# Design review: a minibinder against a Limosilactobacillus fermentum alpha/beta hydrolase

A tryptophan on a target strand is the landmark of this site, with an isoleucine and a phenylalanine of the starting binder resting against it. The target is an alpha/beta hydrolase fold-3 domain-containing protein from Limosilactobacillus fermentum, and the sequence used may be only one domain of it.

Target sequence: MNSRRVIKQDVWIERPDHSNLRLAIFRAKQVATKHPATGILWLHGGGYALETAENALVYAEQLVADGRSVMVAPEYTTSALAPYPAALDDCYLALTWLRDNATRFGVNPNQLVVGGDSAGEGLTAAVCLRARDQGDVKIDW

Starting minibinder, 64 residues: MGIVVAVLDEASPPPQIFDLPADRDPDDPEPDLVVQPLANGDTVVVDRRTGSFRIMPLDEVRRL

Predicted complex (target, then binder):
């Protein structure tokens, strides 16, 4: 199949306990925009690692292929491996990493979008509410 | 089955959150199509009819 227009790159970032969190970064094969891209933090639904990678790529093909955005998808700790708040902590770490590292990937740090399907729906809302309610992350507001 | 998207834009505090349920109620009073501008002249287009969103330039939105 020769229709894939998206490149995946892995980056590992350090959790507070010094373990590593993998971020899958999806970018367009062809650079098409003259201005910084929108950064998308994608929070996958539940399932196994293979389903997670497949699910994120499907959305990356739709959202990233035109070169106007860059997607970051954390392999966050699922509830199967650790209870709440492990998944949320990982997603929030990935959000702050994306904000802090946006310019390295041609992303405007002031233009971030968080999205998610299935289990990622709740995590999307929770990440934003955590930033608002706890004041842990201020995203220019 | 559905999608949630949140736009975290300096120009639009607090974060704007959109719910895109897989099975939209036709009697729902919320708009079918929401266009959220971004600082760089692109937009987030939330389409509740399809349960999806896109990042696109404002000029292309006018062709929808």
């Amino acid at each position: 199949m020769n229709s894939r227009r998206v490149i995946k790159q892995d980056v590992w970032i350090e959790r507070p306990d010094h373990s590593n969190l993998r971020l899958a970064i999806f970018r367009a094969k062809q650079v098409a925009t003259k201005h910084p891209a929108t950064g998308i933090l994608w929070l996958h639904g539940g399932g196994y690692a293979l389903e997670t990678a497949e699910n994120a790529l499907v959305y990356a093909e739709q959202l990233v292929a035109d070169g106007r955005s860059v997607m970051v998808a954390p392999e966050y700790t699922t509830s199967a491996l650790a209870p709440y708040p492990a998944a949320l902590d990982d997603c929030y770490l990935a959000l702050t990493w994306l904000r802090d590292n946006a310019t390295r990937f041609g992303v405007n740090p002031n233009q971030l979008v968080v999205g998610g399907d299935s289990a990622g729906e709740g995590l999307t809302a929770a990440v934003c509410l955590r930033a608002r309610d706890q004041g842990d992350v201020k995203i220019d507001w | 089955m559905g999608i949630v998207v949140a736009v975290l834009d300096e120009a639009s505090p607090p974060p704007q959150i959109f719910d895109l349920p897989a099975d939209r109620d036709p009697d729902d009073p919320e708009p079918d199509l929401v266009v959220q501008p971004l600082a760089n002249g692109d937009t987030v287009v939330v389409d509740r009819r399809t349960g999806s969103f896109r990042i696109m330039p404002l000029d292309e939105v006018r062709r929808l």

The binder's first strand and its flanking loops form backbone hydrogen bonds with target N110, L112, V114, G116 and S118. Its later strands and a connecting loop reach target W42, R68 and Q111.

All structures and binding effects described here are computed, and none has been measured. Each step applies one or two swaps to the best design so far, and they are carried forward only if predicted binding improves.

## The loop after the first strand

Step 1 makes the swap E10D, which in terms of predicted binding is a setback from the starting design. Binder E10 lies against target N110 and shares a backbone hydrogen bond with it, close to the like charge of target D140. Aspartate keeps the charge on a shorter side chain and may fit N110 less well, but the variant cannot be placed reliably enough to tell.

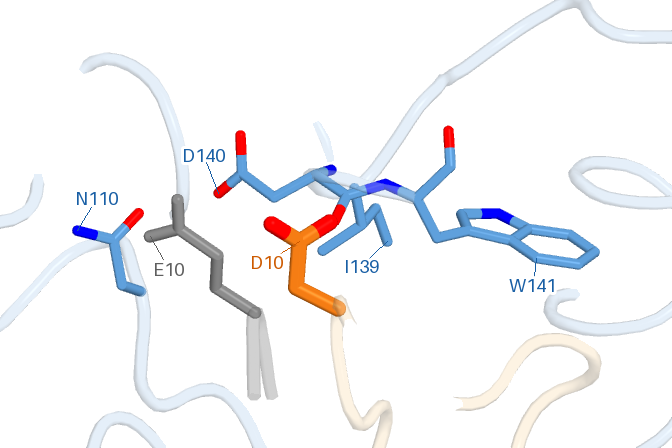
E10D laid onto the earlier design's pose, with the old side chain in gray, the new one in orange, and target N110, I139, D140 and W141 in blue. Each close-up shows one of several predicted models, with close polar atoms joined by dashes; the description keeps to bonds found in a majority of the models.

## The fifth strand and the strand pairing

Step 2 combines F53I and M56L, and the computed effect on binding is a large reduction. On the binder's fifth strand, F53 nestles among target W42, L63 and V113, while M56 only grazes target R68. The variant has no dependable bound structure. Losing an aromatic ring from this hydrophobic patch is a plausible cause, although the two swaps are not separated.

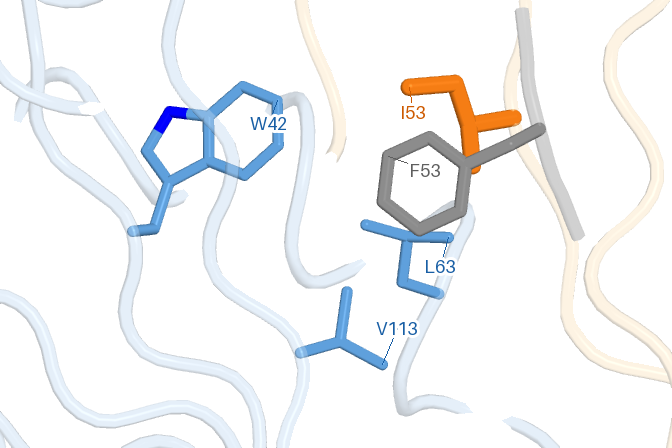
F53I with target W42, L63 and V113.

After A6L and L38T in step 3, modelled binding is far worse than that of the best design so far. Binder A6 pairs with the backbone of target V114, and binder L38, on the third strand, leans on target T38 and Q111. The new contacts are uncertain. Leucine may crowd the paired strands, threonine may cover less of the target, or both.

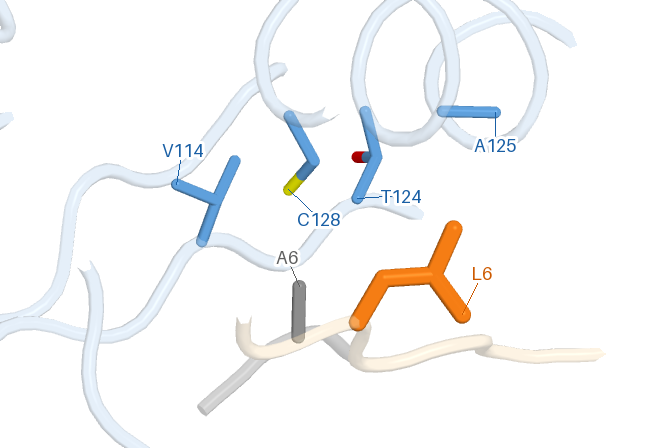
A6L with target V114, T124, A125 and C128.

Step 4 brings D9L and P57Q, a large setback in terms of predicted binding. Binder D9, at the end of the first strand, brushes target N110 and Q111, and binder P57, on the fifth, rests against target R68. No trustworthy placement emerges for the variant. It gives up both a charge and proline's rigid ring, and either could matter.

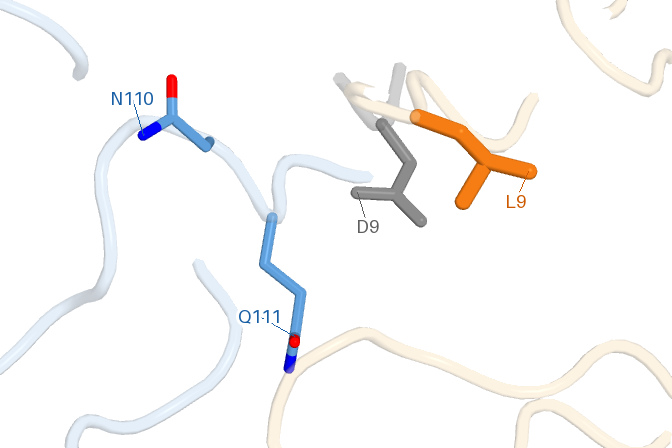
D9L with target N110 and Q111.

## The polar patch around target R68 and Q111

The expected effect of D42Y in step 5 is a large reduction in binding. Binder D42, on the fourth strand, forms a salt bridge with target R68. Where the tyrosine would sit is unresolved, but this lone swap ties the loss to position 42. The likely reason is that a bulky, neutral ring cannot replace a compact carboxylate beside arginine.

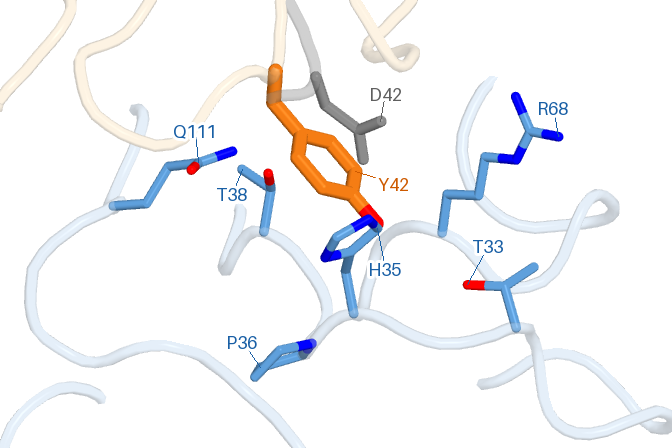
D42Y with target H35, P36, T38, R68 and Q111.

With D19M and A39I in step 6, predicted binding is worse than that of the best design so far, still the starting sequence. Binder D19, on the second strand, lies near the like charge of target E121, and binder A39, in a loop, has only glancing contact with target Q111. Any relief from removing the repulsion seems to be outweighed, perhaps by bulk in the loop, though there is no reliable complex to inspect.

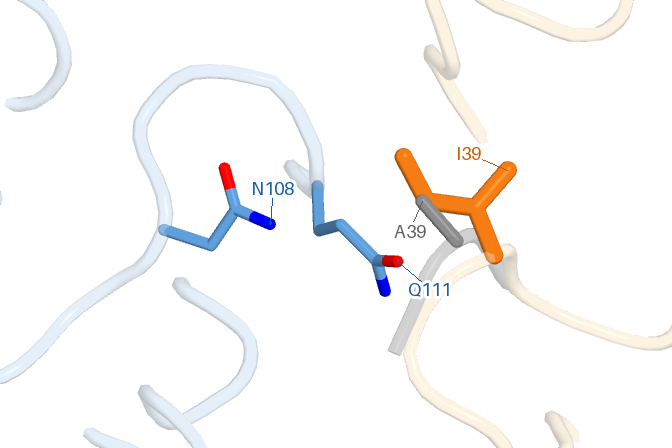
A39I with target N108 and Q111.

## The first strand and nearby loops

Step 7 makes the swap V4T, which in terms of predicted binding is an improvement over the best design so far. Like valine, binder T4 pairs with the backbone of target G116 and sits against target helix residues E121 and T124. It also hydrogen bonds to E121. Threonine keeps the branched shape that suits a strand while offering a hydroxyl to polar neighbors, which may explain the gain.

Elsewhere, binder P15, A39 and N40 gain contact with target C128, Q111 and H35, respectively, while the hydrogen bonds from binder E10 to target N110 and binder N40 to target P36 disappear. V4T is carried forward.

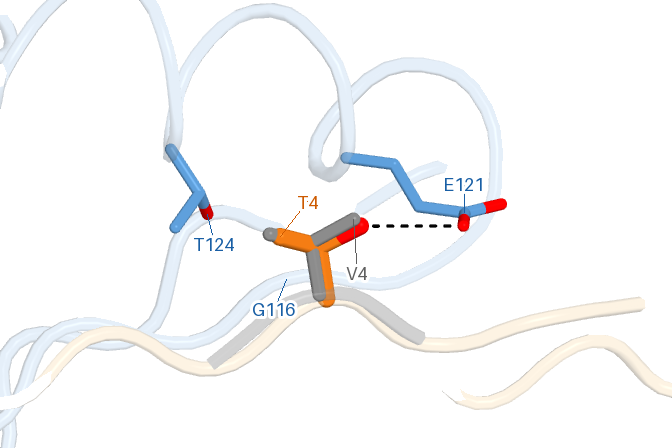
V4T with target G116, E121 and T124.

Step 8 pairs E10D with Q16S, and the computed effect on binding, judged against the V4T design, is a reduction. Binder position 10 only skims target N110 before and after, with aspartate also brushing target V137, and position 16 has no lasting contact in either form. These local contacts explain little. Farther off, binder P15 leaves target R132 and binder D42 leaves target H35 and Q111. The result agrees with that of E10D alone.

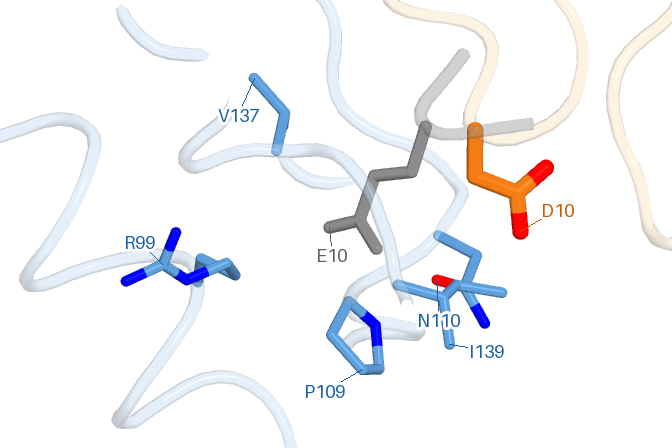
E10D with target R99, P109, N110, V137 and I139.

After A6G and A39S in step 9, modelled binding is better than that of the best design so far. Binder G6 keeps the backbone bond to target V114 but gives up alanine's contact with target C128, and binder S39 touches target Q111 more lightly than alanine does. Binder D9 now meets Q111, and binder E10 regains its backbone bond to target N110, while some other contacts go, including the hydrogen bond from binder T4 to target E121.

Glycine may let the strand settle differently, or serine may suit the polar loop, but neither is tested alone. Both are kept alongside V4T.

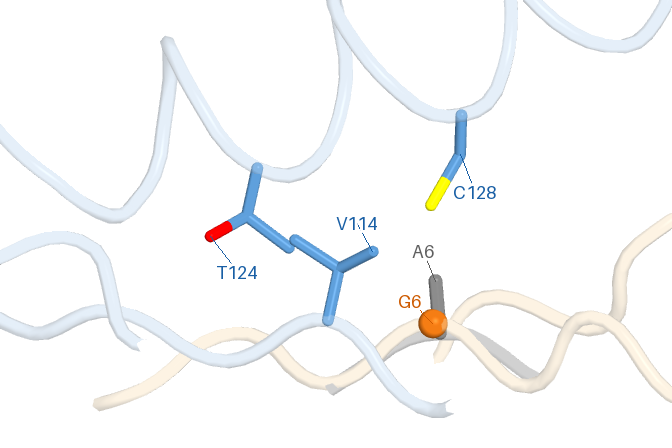
A6G with target V114, T124 and C128.

Step 10 introduces N40L and P57W, a large setback in terms of predicted binding. In its loop, binder N40 hydrogen bonds with target H35, Q111 and the backbone of P36, whereas leucine offers only a backbone bond to H35. Binder W57 keeps proline's contact with target R68 and also reaches target A32 and K34. The lost amide network is a reasonable suspect, though replacing the proline may cost something too.

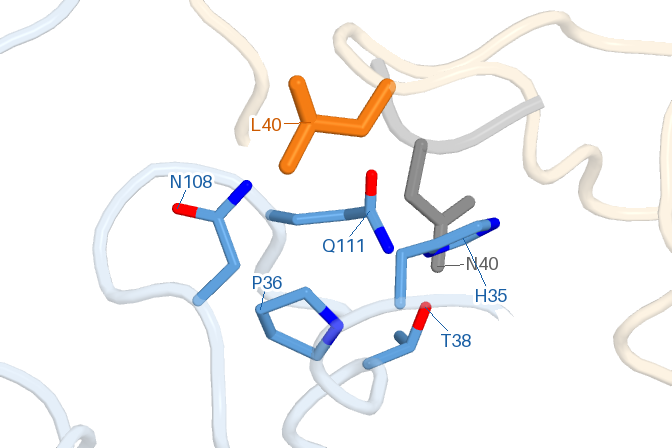
N40L with target H35, P36, T38, N108 and Q111.

## The target helix from E121 to R132

The expected effect of T4H in step 11 is a large reduction in binding. Binder H4 retains the backbone bond to target G116 and the contacts with target E121 and T124, and even adds a hydrogen bond to E121. Binder N40 loses its bond to target H35, but the contacts do not account for so large a drop. The ring may fit between strand and helix less comfortably than valine or threonine.

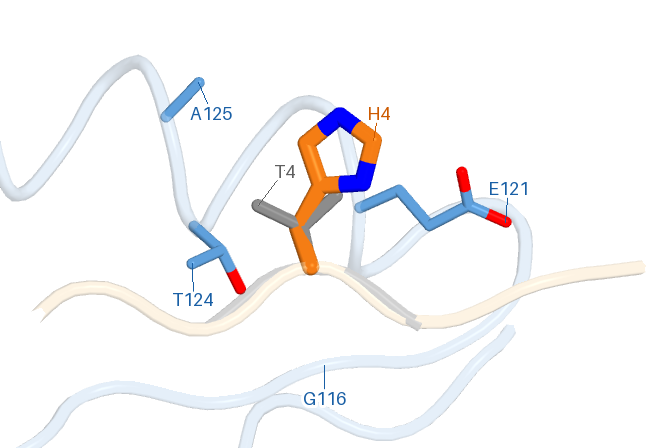
T4H with target G116, E121, T124 and A125.

With P14I and I17L in step 12, computed binding is worse than that of the best design so far. Binder loop residue P14 lies against target R132, which its replacement hardly reaches. On the binder's second strand, I17 covers target C128 and L129, while leucine shifts to A125 and C128. Both swaps remain nonpolar, suggesting that shape or loop stiffness matters along this helix.

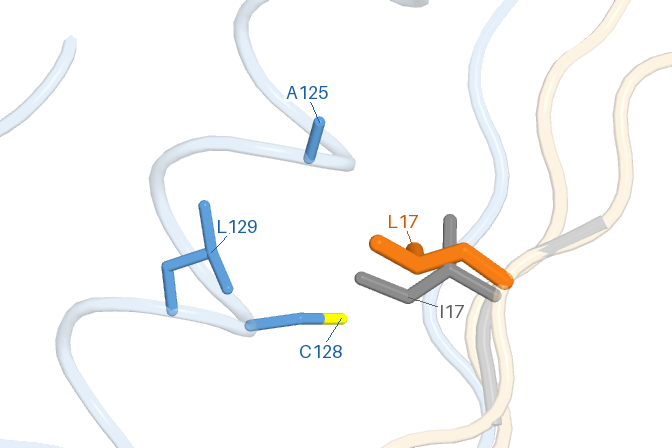
I17L with target A125, C128 and L129.

Step 13 combines L8F and V44A, which in terms of predicted binding fall far behind the best design so far. Binder L8 pairs with the backbone of target L112 and tucks among target L95, L112 and C128. Phenylalanine keeps the pairing and adds target V114, A131 and W141, but loses L95. At binder position 44, alanine drops valine's faint contact with target V113. The ring may be too large for the pocket, or the smaller residue may weaken the binder's fourth strand.

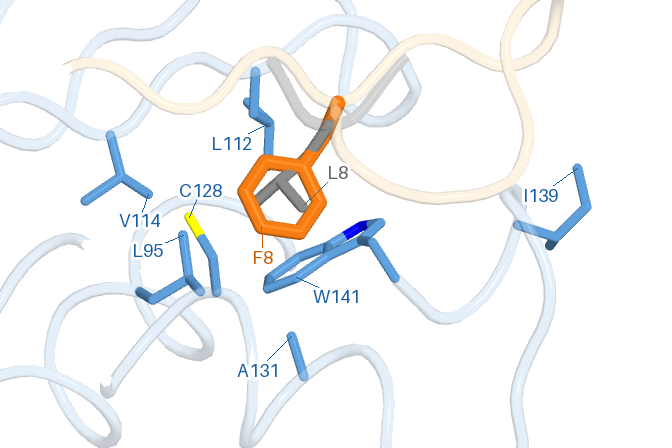
L8F with target L95, L112, V114, C128, A131 and W141.

## The patch around target W42

Step 14 makes the swaps M1N and F53I, and the modelled effect on binding is a reduction. Binder M1 rests on target S118, which asparagine only grazes. Binder I53 still reaches target W42 and L63, as phenylalanine does, but binder I3 loses touch with W42. Both variants containing F53I fare poorly, which points toward a preference for the ring without isolating it.

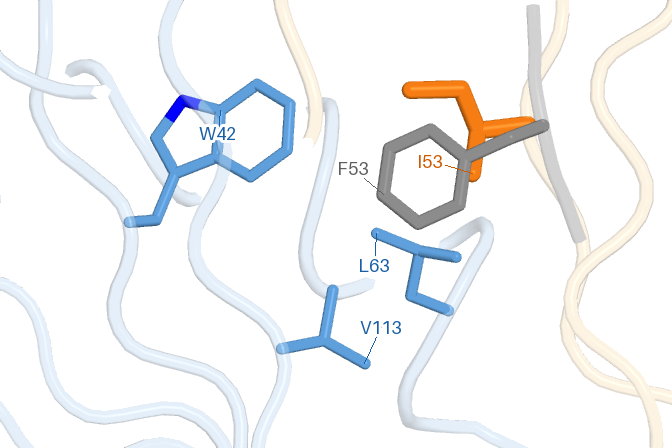
F53I with target W42, L63 and V113.

After I3K and L8K in step 15, predicted binding is far worse than that of the best design so far. Binder I3 contacts target W42 and D117, and binder L8 fills the pocket at target L95, L112 and C128. The variant's position on the target is uncertain. Each lysine brings a charge to a largely nonpolar contact, where shedding water would probably be costly.

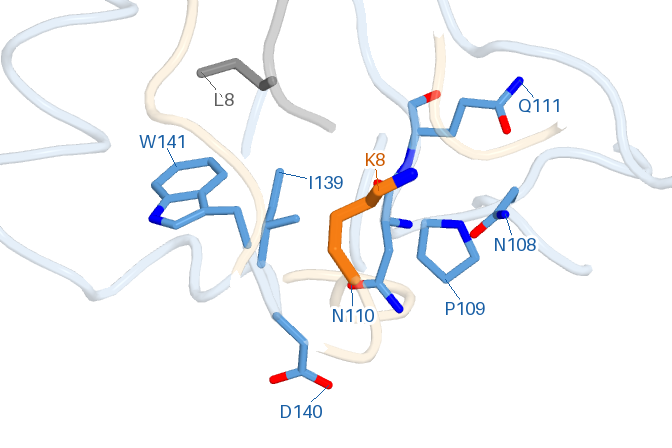
L8K laid onto the earlier design's pose, with target N108, N110, Q111, D140 and W141.

Step 16 brings I3M and V61A, an improvement in terms of computed binding. Binder M3 stays against target W42 and drops isoleucine's contact with target D117. Position 61, in the binder's helix, has no persistent target contact before or after, and binder I55 loses target T38 and I40. Flexible methionine may adapt well to the tryptophan ring, but the contacts do not explain the gain or assign it to either swap. Both are carried forward.

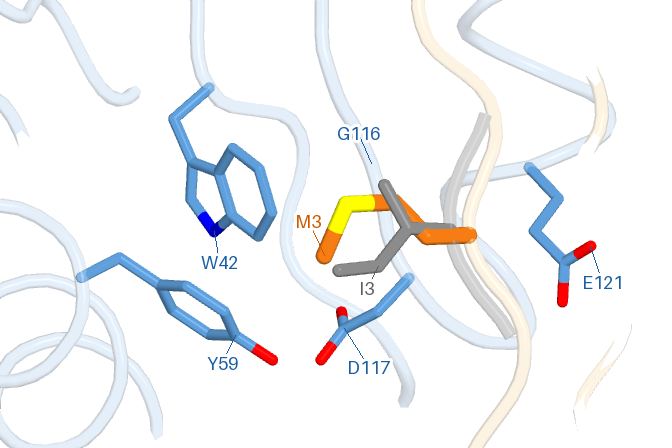
I3M with target W42, Y59, G116, D117 and E121.

## The ends of the first strand and the loops beyond

The predicted effect of G2R and P15G in step 17 is a large reduction in binding. Binder R2 keeps glycine's backbone bond to target S118 and adds a salt bridge with target E121. Binder P15 lies against target R132 and W141, whereas G15 holds neither, and binder P13 and I17 also lose target W141 and L129, respectively. A loosened loop may outweigh the new salt bridge, though the arginine could carry its own cost.

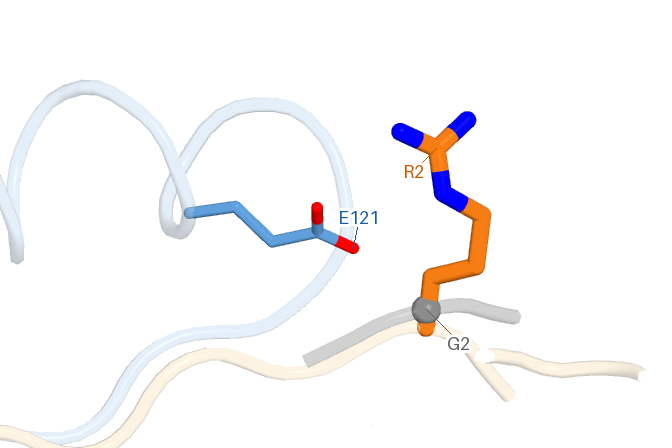
G2R with target E121.

With D9Y and P15I in step 18, expected binding is far worse than that of the best design so far. The swaps replace binder D9, which touches target Q111, and the proline that meets target R132 and W141. No dependable complex shows what follows. Each position has already featured in a large loss, always with a partner swap, so their shares remain unknown.

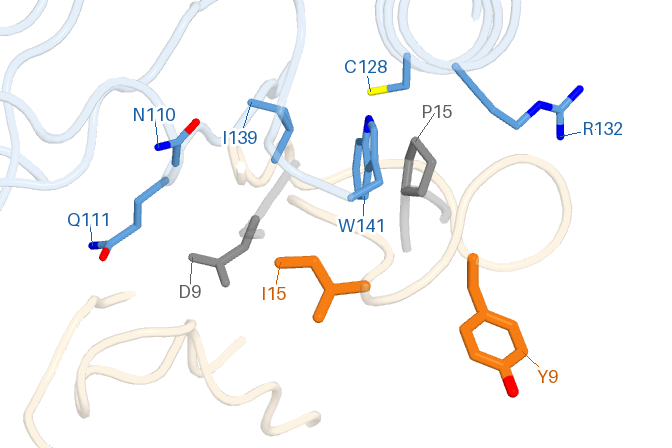
D9Y and P15I laid onto the earlier design's pose, with target N110, Q111, C128, R132 and W141.

Step 19 pairs L8Y with N40H, a large setback in terms of predicted binding. Binder L8 occupies its nonpolar pocket, and binder N40 hydrogen bonds with target P36 and Q111. The variant cannot be placed with confidence. Tyrosine may be too large or polar for the pocket, and histidine may fail to match asparagine's bonding geometry.

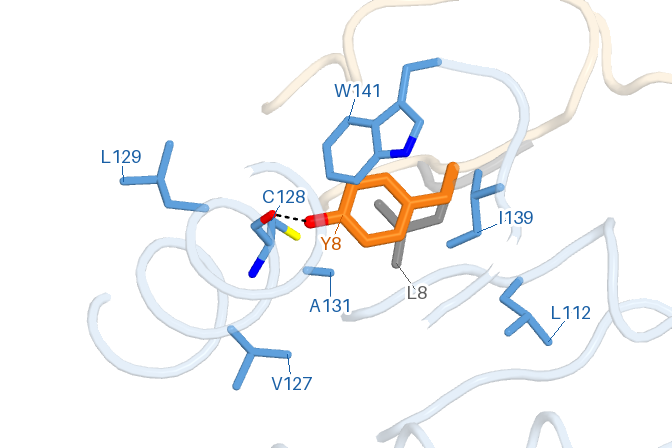
L8Y with target L112, V127, C128, L129, A131 and W141.

## The whole interface

The best design overall comes from step 16 and carries I3M, V4T, A6G, A39S and V61A. Its predicted binding is far better than that of the start, and its interface is modelled with confidence.

Final sequence: MGMTVGVLDEASPPPQIFDLPADRDPDDPEPDLVVQPLSNGDTVVVDRRTGSFRIMPLDEARRL

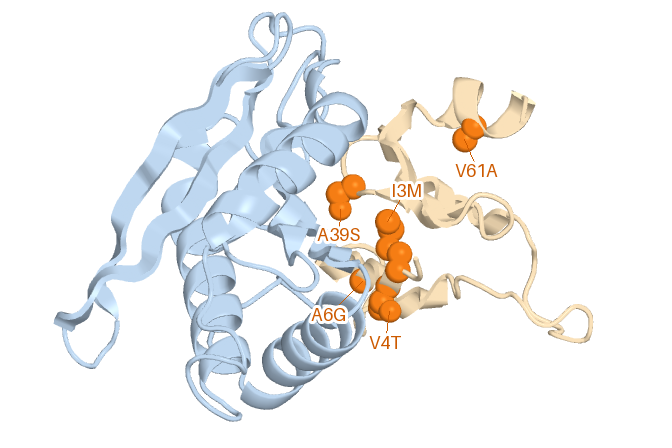
The final complex, with the target in pale blue, the binder in pale orange, and side chains that differ from the start as orange spheres.

The predictions favor a binder whose positions 2, 4, 6, 8 and 10 pair with the target backbone from S118 to N110. Along that stretch, they favor compact, polar threonine at 4, very little bulk at 6, leucine at 8 for the pocket at target L95, L112 and C128, and glutamate over aspartate at 10.

Around this pairing, the favored design covers target W42 with hydrophobic M3 and aromatic F53, and sets binder P13, P15 and I17 against the surface formed by target C128, L129, R132 and W141. At the polar patch, it uses the amide of N40 for hydrogen bonds around target P36 and Q111, and the acid of D42 for target R68, with binder P57 alongside. Only the preferences at binder positions 4, 10 and 42 rest on single swaps; the others are inferred from paired swaps and modelled contacts.

The predictions argue against rings at binder positions 4, 8 and 42, charges in the hydrophobic contacts, and replacing N40 or the interface prolines tested. They also give no reason to trust an added hydrogen bond or salt bridge when it comes at the expense of the surrounding fit.